User: The target is antitoxin HicB from Actinomycetes: MTYQVLARRWPLGWELHIEGVGVTQSHTLAAAEKTVRSYLAMEDIADADTAEVVITPELDGNLASEAEAAREATRRAERARDDAAAQTRKVAHDLKAAGMSGADVAVVLGVSPQRVSQLMKS

The starting antibody Fv, numbered sequentially along its heavy (HC) and light (LC) chains, is: VH: EVQLVQSGAEVKKPGASVKVSCKASGYTFTDYDIHWVRQAPGQGLEWIGYIFPKRGLTTYRRKFQGRVTMTADTSTSTVYMELSSLRSEDTAVYYCARGLRKYTVSHALAYWGQGTLVTVSS VL: DVQVTQSPSSLSASVGDRVTITCRSSQSLLNSNGDTLASWYLHKPGKAPQLLIYETSKRASGVPDRFSGSGSGTDFTLTISSLQPEDFATYYCQQILPSTATFGQGTKVEIK

Reply: Every structure and binding outcome discussed here is a computational prediction, not a measurement.

User: The first round is HC p.Arg55Asn + p.Thr104Lys + p.Val105Pro. HC Arg55 pairs with target Glu58, and HC Thr104 rests on target Arg9 and Trp10. HC Val105 touches target Arg8 and Glu15 and shares a backbone hydrogen bond with target Arg9. What happens?

Reply: The variant ranks worse than the start, which remains the working design. No reliable pose emerges, but losing a salt bridge or placing lysine near target Arg9 may contribute.

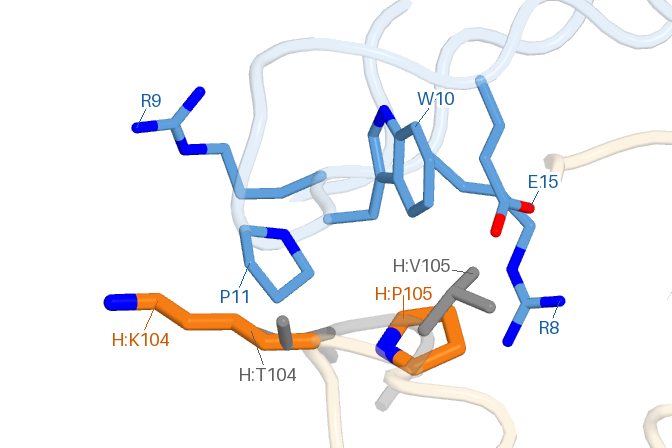
HC p.Thr104Lys + p.Val105Pro near target Arg8, Arg9 and Trp10, with old side chains gray, new ones orange and target residues blue. Dashes in these pictures mark polar contacts in a single prediction; some don't hold up in repeat predictions, and the text doesn't count them.

User: What about HC p.Asp33Tyr + p.Tyr50His with LC p.Ser32Gln? HC Asp33 salt-bridges target Arg8, HC Tyr50 hydrogen-bonds target Arg8, Glu15 and His17, and LC Ser32 grazes target Gln25.

Reply: Predicted affinity is far lower. The complex cannot be placed confidently, possibly because target Arg8 loses its acidic partner.

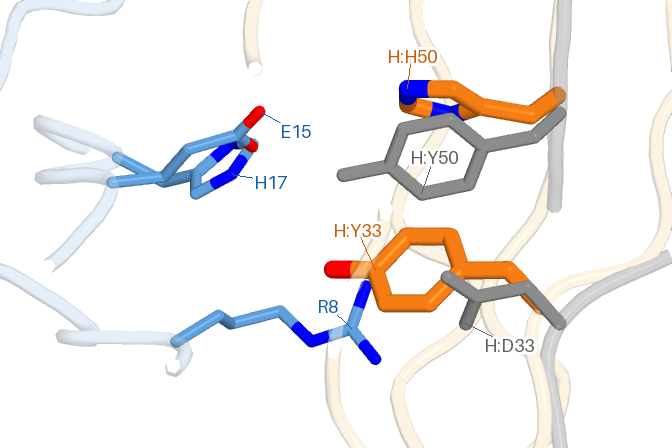
HC p.Asp33Tyr + p.Tyr50His overlaid on the earlier pose, beside target Arg8, Glu15 and His17.

User: Next is HC p.Gly99Asp + p.Thr104Val + p.Val105Pro with LC p.Asp35Leu. HC Gly99 has no stable contact, HC 104 and 105 lie along target Arg8 to Trp10, and LC Asp35 touches target Leu12 and hydrogen-bonds His27.

Reply: The combination is predicted to be tolerated, ranking about level, and is not kept. HC Val104 adds target Pro11, LC Leu35 bonds through its backbone to target Gln25, and HC His107 bonds to target Glu15. These gains may offset lost bonds to target Arg8, Arg9, His27 and Asp60.

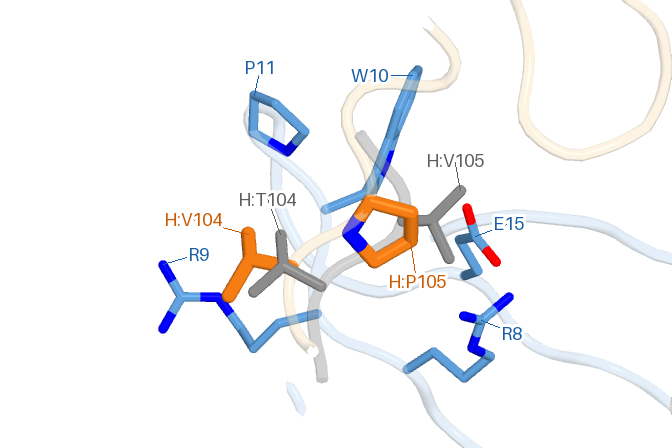
HC p.Thr104Val + p.Val105Pro beside target Arg9, Trp10 and Pro11.

User: And HC p.Leu57Val with LC p.Ser32Phe + p.Asn33Ile? HC Leu57 lies against target Arg8 and His17, LC Ser32 skims target Gln25, and LC Asn33 hydrogen-bonds target His27.

Reply: This is expected to be a weaker binder. HC Val57 keeps only target His17, LC Phe32 finds no lasting partner, and LC Ile33 loses target His27. Trading a hydrogen bond for unused hydrophobic surface probably hurts.

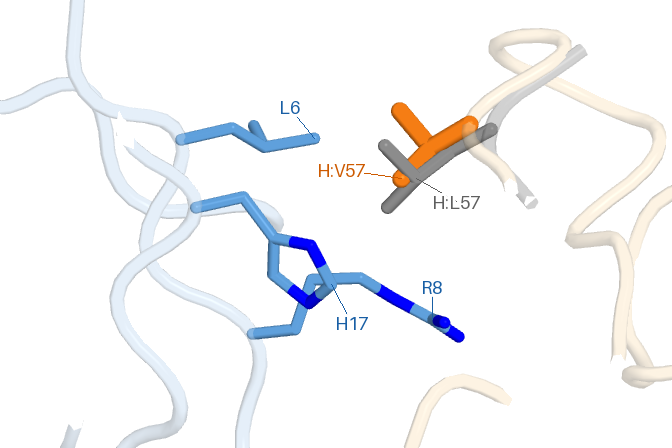
HC p.Leu57Val with target Leu6, Arg8 and His17.

User: How does HC p.Thr104Val with LC p.Asn31His + p.Leu97Ala fare? HC Thr104 contacts target Arg9 and Trp10, LC Asn31 has no consistent partner, and LC Leu97 brushes target Trp10.

Reply: It ranks better and becomes the working design. HC Val104 extends to target Pro11, LC His31 reaches Tyr39 and Met42 on a target helix, and LC Ala97 stays peripheral. Added nonpolar packing plausibly helps, though no mutation is tested alone.

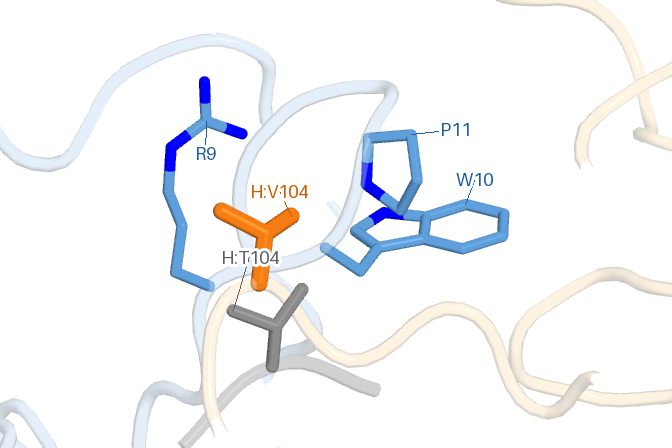
HC p.Thr104Val against target Arg9, Trp10 and Pro11.

User: Consider HC p.Tyr50Asp + p.Leu57Phe with LC p.Leu37Ile + p.Glu55Asp. HC Tyr50 now grazes target Arg8, Glu15 and His17, and HC Leu57 meets that histidine. LC Leu37 covers target Trp10 to Leu12, and LC Glu55 touches target Pro11.

Reply: The calculation strongly disfavors it. HC Phe57 shifts to target Leu6 and Arg8, HC Asp50 disengages, and both LC replacements make less contact. HC Lys54 also loses its salt bridge to target Glu58, suggesting a generally loosened fit.

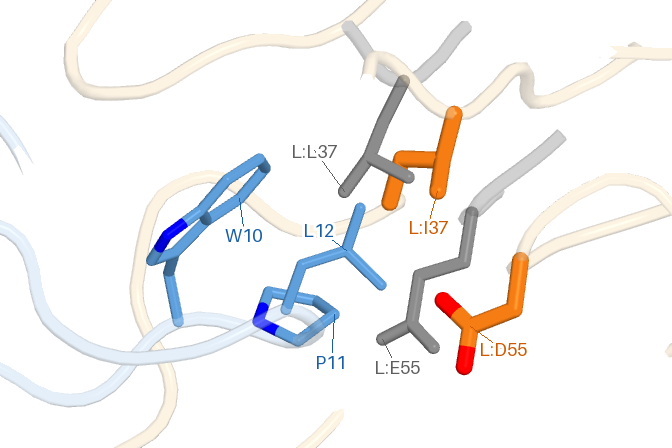
LC p.Leu37Ile + p.Glu55Asp beside target Trp10, Pro11 and Leu12.

User: What of HC p.Tyr103Leu + p.Val105Ala with LC p.Leu37Ile + p.Pro98Asn? HC Tyr103 touches target Arg9 and Asp60, and HC Val105 bonds to that arginine's backbone. LC Leu37 covers target Trp10 to Leu12, and LC Pro98 meets target Trp10, Glu15 and Gln25.

Reply: Predicted affinity is higher, so all four join the working design. LC Asn98 and Asp35 gain backbone hydrogen bonds to target Gln25, and HC Lys54 gains a bond to the target Leu59 backbone. HC Leu103 keeps target Asp60, while HC Ala105 and LC Ile37 retain their predecessors' contacts. Replacing proline frees a backbone NH, which may help, but the credit belongs to the set.

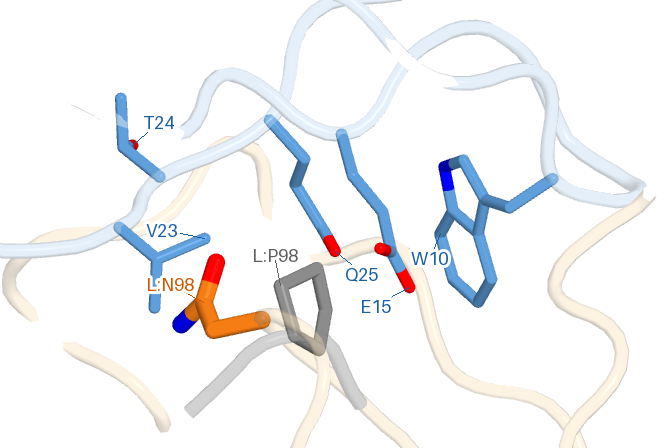
LC p.Pro98Asn near target Trp10, Glu15 and Gln25.

User: Now HC p.Arg55Gly with LC p.Ile37Val + p.Ser99Thr? HC Arg55 touches target Leu6 and pairs with Glu58, LC Ile37 spans target Trp10 to Leu12, and LC Ser99 hydrogen-bonds target Glu15 and touches Val23.

Reply: That ranks far worse. HC Gly55 loses contact, LC Val37 keeps only target Leu12, and LC Thr99 packs without the hydrogen bond. The two shortened side chains probably cannot reach their partners.

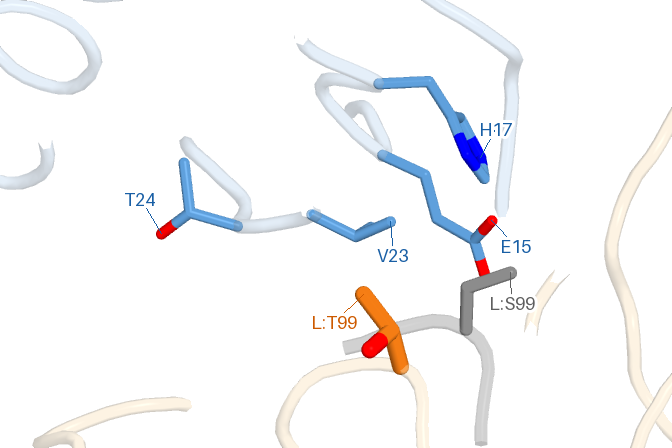
LC p.Ser99Thr beside target Glu15 and Val23.

User: Take HC p.Leu103Gln + p.Ala105Ile + p.Ser106Leu. The old residues contact target Asp60, the Arg9 backbone and Pro11, respectively.

Reply: A much weaker binder is expected. HC Gln103 hydrogen-bonds target Asp60 and HC Ile105 adds target Arg8, while some packing on target Glu58 and Trp10 disappears elsewhere. The contacts do not explain so large a drop.

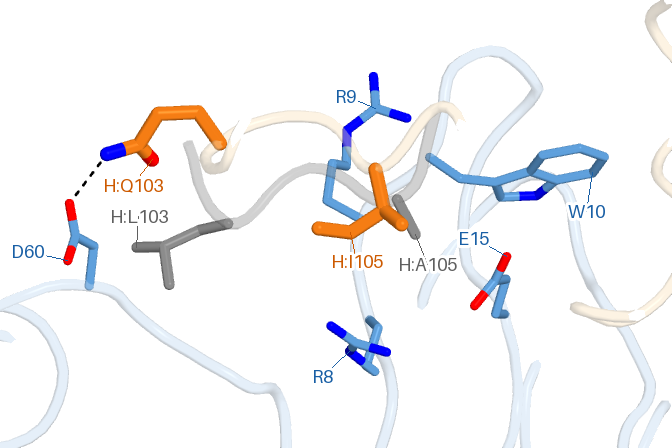
HC p.Leu103Gln + p.Ala105Ile with target Arg8, Arg9 and Asp60.

User: What follows from HC p.Asp33Gln + p.Val104Asp with LC p.Asn98His + p.Ser99Phe? HC Asp33 pairs with target Arg8, HC Val104 sits on target Arg9 and Trp10, and the LC residues bond to target Gln25 and Glu15.

Reply: The set is predicted to be severely damaging, with no trustworthy pose. Possible causes include removing the salt bridge, putting charge against tryptophan and crowding a serine site.

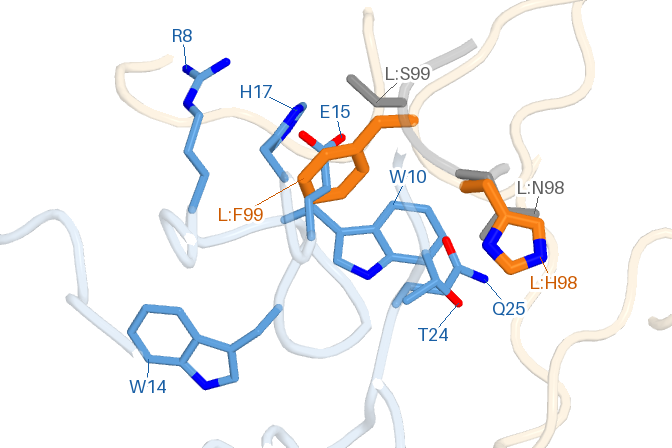
LC p.Asn98His + p.Ser99Phe overlaid on the earlier pose, near target Glu15 and Gln25.

User: And HC p.Asp33Asn + p.Lys54Tyr + p.Leu57Arg with LC p.Ser99Thr? HC Asp33 and Lys54 salt-bridge target Arg8 and Glu58, HC Leu57 touches target His17, and LC Ser99 bonds to target Glu15.

Reply: Predicted affinity falls sharply, and the binding geometry is uncertain. Neutralizing both charged partners while adding arginine near target Arg8 may spoil the charge match.

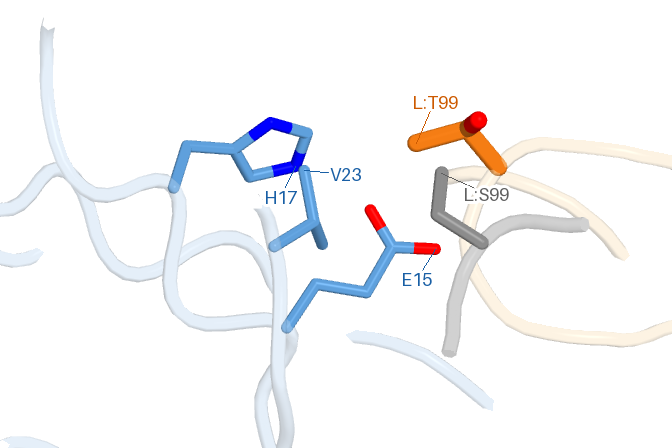
LC p.Ser99Thr with target Glu15, His17 and Val23.

User: How about HC p.Leu57Tyr + p.Val104Ile + p.Ser106Arg with LC p.Thr36Leu? HC Leu57 meets target His17, HC Val104 and Ser106 line target Arg9 to Pro11, and LC Thr36 skims target Trp10 and Leu12.

Reply: It is heavily disfavored by the calculation. HC Arg106 salt-bridges target Glu15, and the other HC replacements add packing, but contacts with target Met42, Glu58 and Leu59 are lost elsewhere. The extra bulk may shift the antibody.

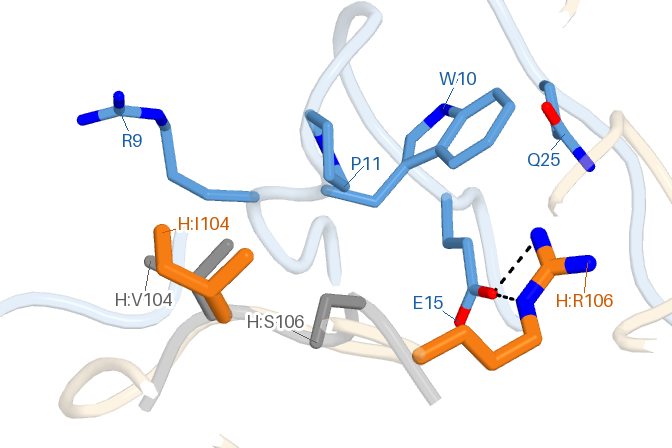
HC p.Val104Ile + p.Ser106Arg near target Trp10, Pro11 and Glu15.

User: What does HC p.Thr59Gln + p.Val104Gly + p.Ala105Tyr do? HC Thr59 brushes target His17, HC Val104 rests on target Arg9 and Trp10, and HC Ala105 bonds to the target Arg9 backbone.

Reply: It ranks worse. HC Tyr105 covers target Arg9 to Pro11 without the backbone bond, while HC Gln59 and Gly104 make only glancing contact. The ring apparently cannot make up for these losses and reduced packing on target Glu58.

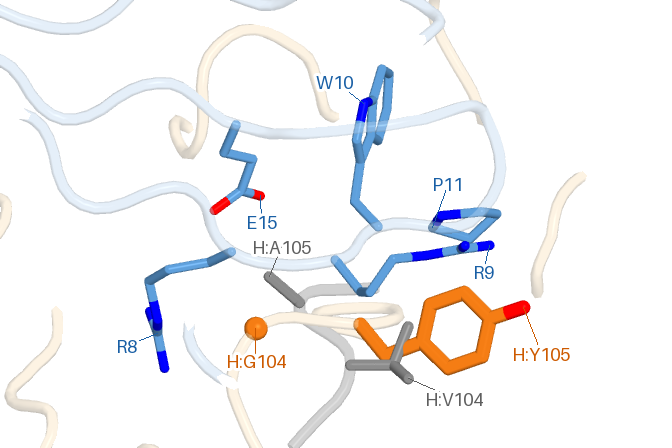
HC p.Val104Gly + p.Ala105Tyr beside target Arg9, Trp10 and Pro11.

User: Next comes HC p.Ala105Pro with LC p.Asp35Leu + p.Asn98Pro + p.Ser99Gly. The old residues supply hydrogen bonds to target Arg9, Glu15, Gln25 and His27.

Reply: Predicted affinity is much lower. Both prolines pack against target Trp10 and Glu15, but all four positions lose their hydrogen bonds. HC Pro105, LC Leu35 and LC Pro98 coexist without a net penalty in round three, so the cost probably depends on the combination.

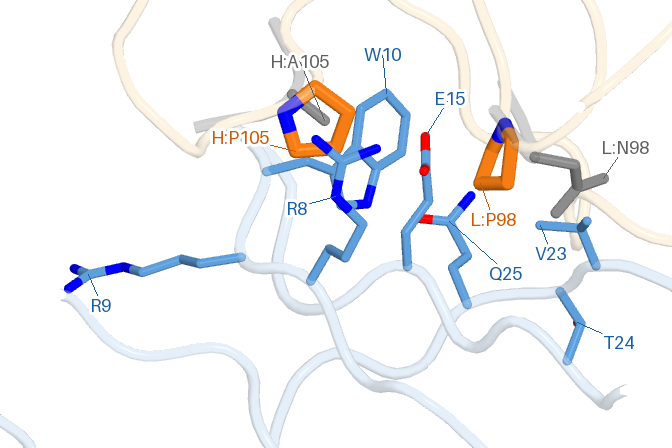
HC p.Ala105Pro and LC p.Asn98Pro with target Arg9, Glu15 and Gln25.

User: And HC p.Phe52Gln + p.Ser106Lys with LC p.Ile37Trp? HC Phe52 lies against target Arg8 and Glu58, HC Ser106 touches target Pro11, and LC Ile37 covers target Trp10 to Leu12.

Reply: This ranks far worse and yields no dependable pose. Losing the HC aromatic surface or forcing tryptophan against the target loop could be responsible.

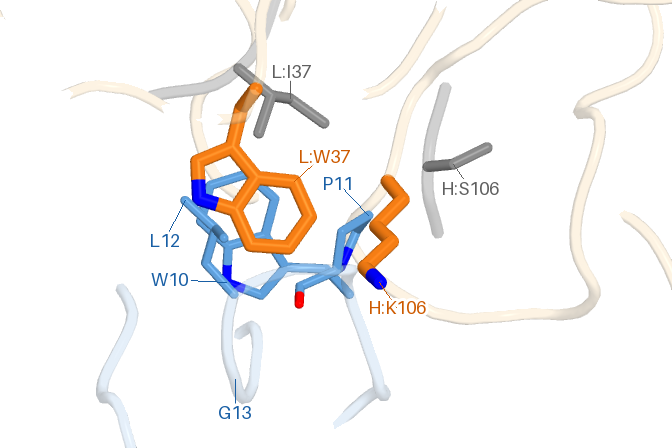
HC p.Ser106Lys and LC p.Ile37Trp overlaid on the earlier pose, beside target Trp10 to Gly13.

User: What about HC p.Phe52Glu + p.Arg55Ser with LC p.Ile37Leu + p.Ser99Arg? Both HC residues contact target Glu58, LC Ile37 lines the target Trp10 loop, and LC Ser99 bonds to target Glu15.

Reply: The mutations are predicted to be very damaging, leaving the pose unresolved. Adding an acid near target Glu58 while removing its arginine partner may turn attraction into repulsion.

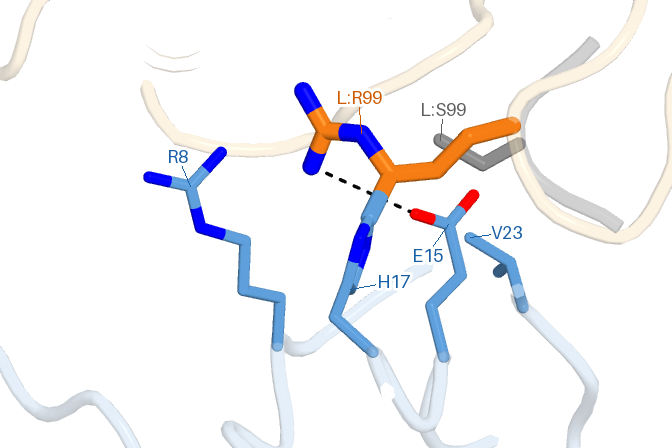
LC p.Ser99Arg near target Arg8, Glu15 and Val23.

User: How does HC p.Leu57Tyr with LC p.Ser32Phe + p.Asn33Phe + p.Ser99Ala compare? HC Leu57 touches target His17, LC Ser32 grazes target Gln25, and LC Asn33 and Ser99 hydrogen-bond target Gln25 and Glu15.

Reply: It is expected to be a far weaker binder. HC Tyr57 hydrogen-bonds target His17 and LC Phe33 reaches target Met42, but LC Phe32 goes unused. The hydrogen bonds lost at LC 33 and 99 may outweigh the gains.

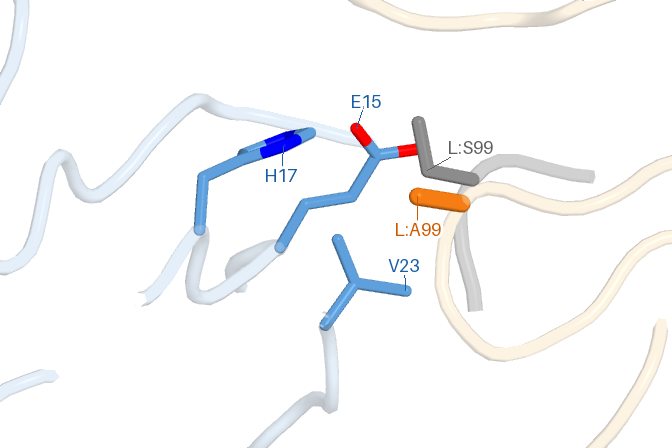
LC p.Ser99Ala beside target Glu15, His17 and Val23.

User: Which design ranks best overall?

Reply: The working design from round seven ranks far better than the start, with moderate confidence in its predicted interface. It carries HC p.Tyr103Leu + p.Thr104Val + p.Val105Ala and LC p.Asn31His + p.Leu37Ile + p.Leu97Ala + p.Pro98Asn.

Its sequence is: VH: EVQLVQSGAEVKKPGASVKVSCKASGYTFTDYDIHWVRQAPGQGLEWIGYIFPKRGLTTYRRKFQGRVTMTADTSTSTVYMELSSLRSEDTAVYYCARGLRKLVASHALAYWGQGTLVTVSS VL: DVQVTQSPSSLSASVGDRVTITCRSSQSLLHSNGDTIASWYLHKPGKAPQLLIYETSKRASGVPDRFSGSGSGTDFTLTISSLQPEDFATYYCQQIANSTATFGQGTKVEIK

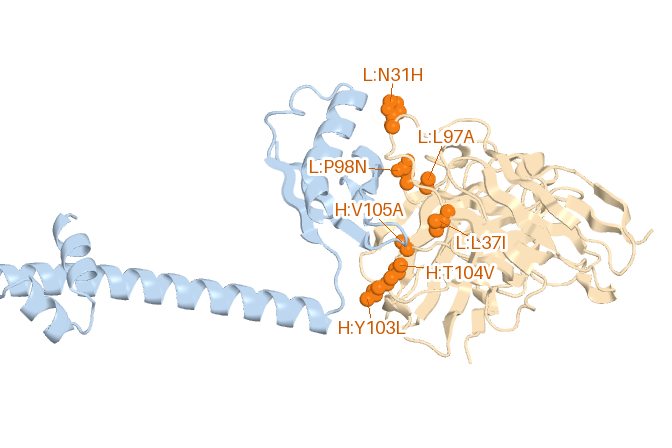
The final complex, with the target pale blue, the binder pale orange and side chains that differ from the start as orange spheres.

User: What does HicB want from a binder?

Reply: The predictions favor matched charges: HC Asp33 for target Arg8, HC Lys54 and Arg55 for target Glu58, and HC Lys102 for target Asp60, with aromatic HC Phe52 against target Arg8 and Glu58. They favor medium aliphatic residues, HC Val104 and LC Ile37, on the target Trp10 loop, small HC Ala105 along the target Arg9 backbone, and LC His31 against target Met42. Target Glu15, Gln25 and His27 suit hydrogen-bonding partners, supplied by HC His107 and LC Asn33, Asp35, Asn98 and Ser99.

Because the mutations come in groups, individual preferences remain inferences. Still, the predictions argue against removing the charges at HC 33, 54 and 55, enlarging HC Ser106, replacing HC Phe52 or LC Ser99, and making LC 32 and 33 hydrophobic.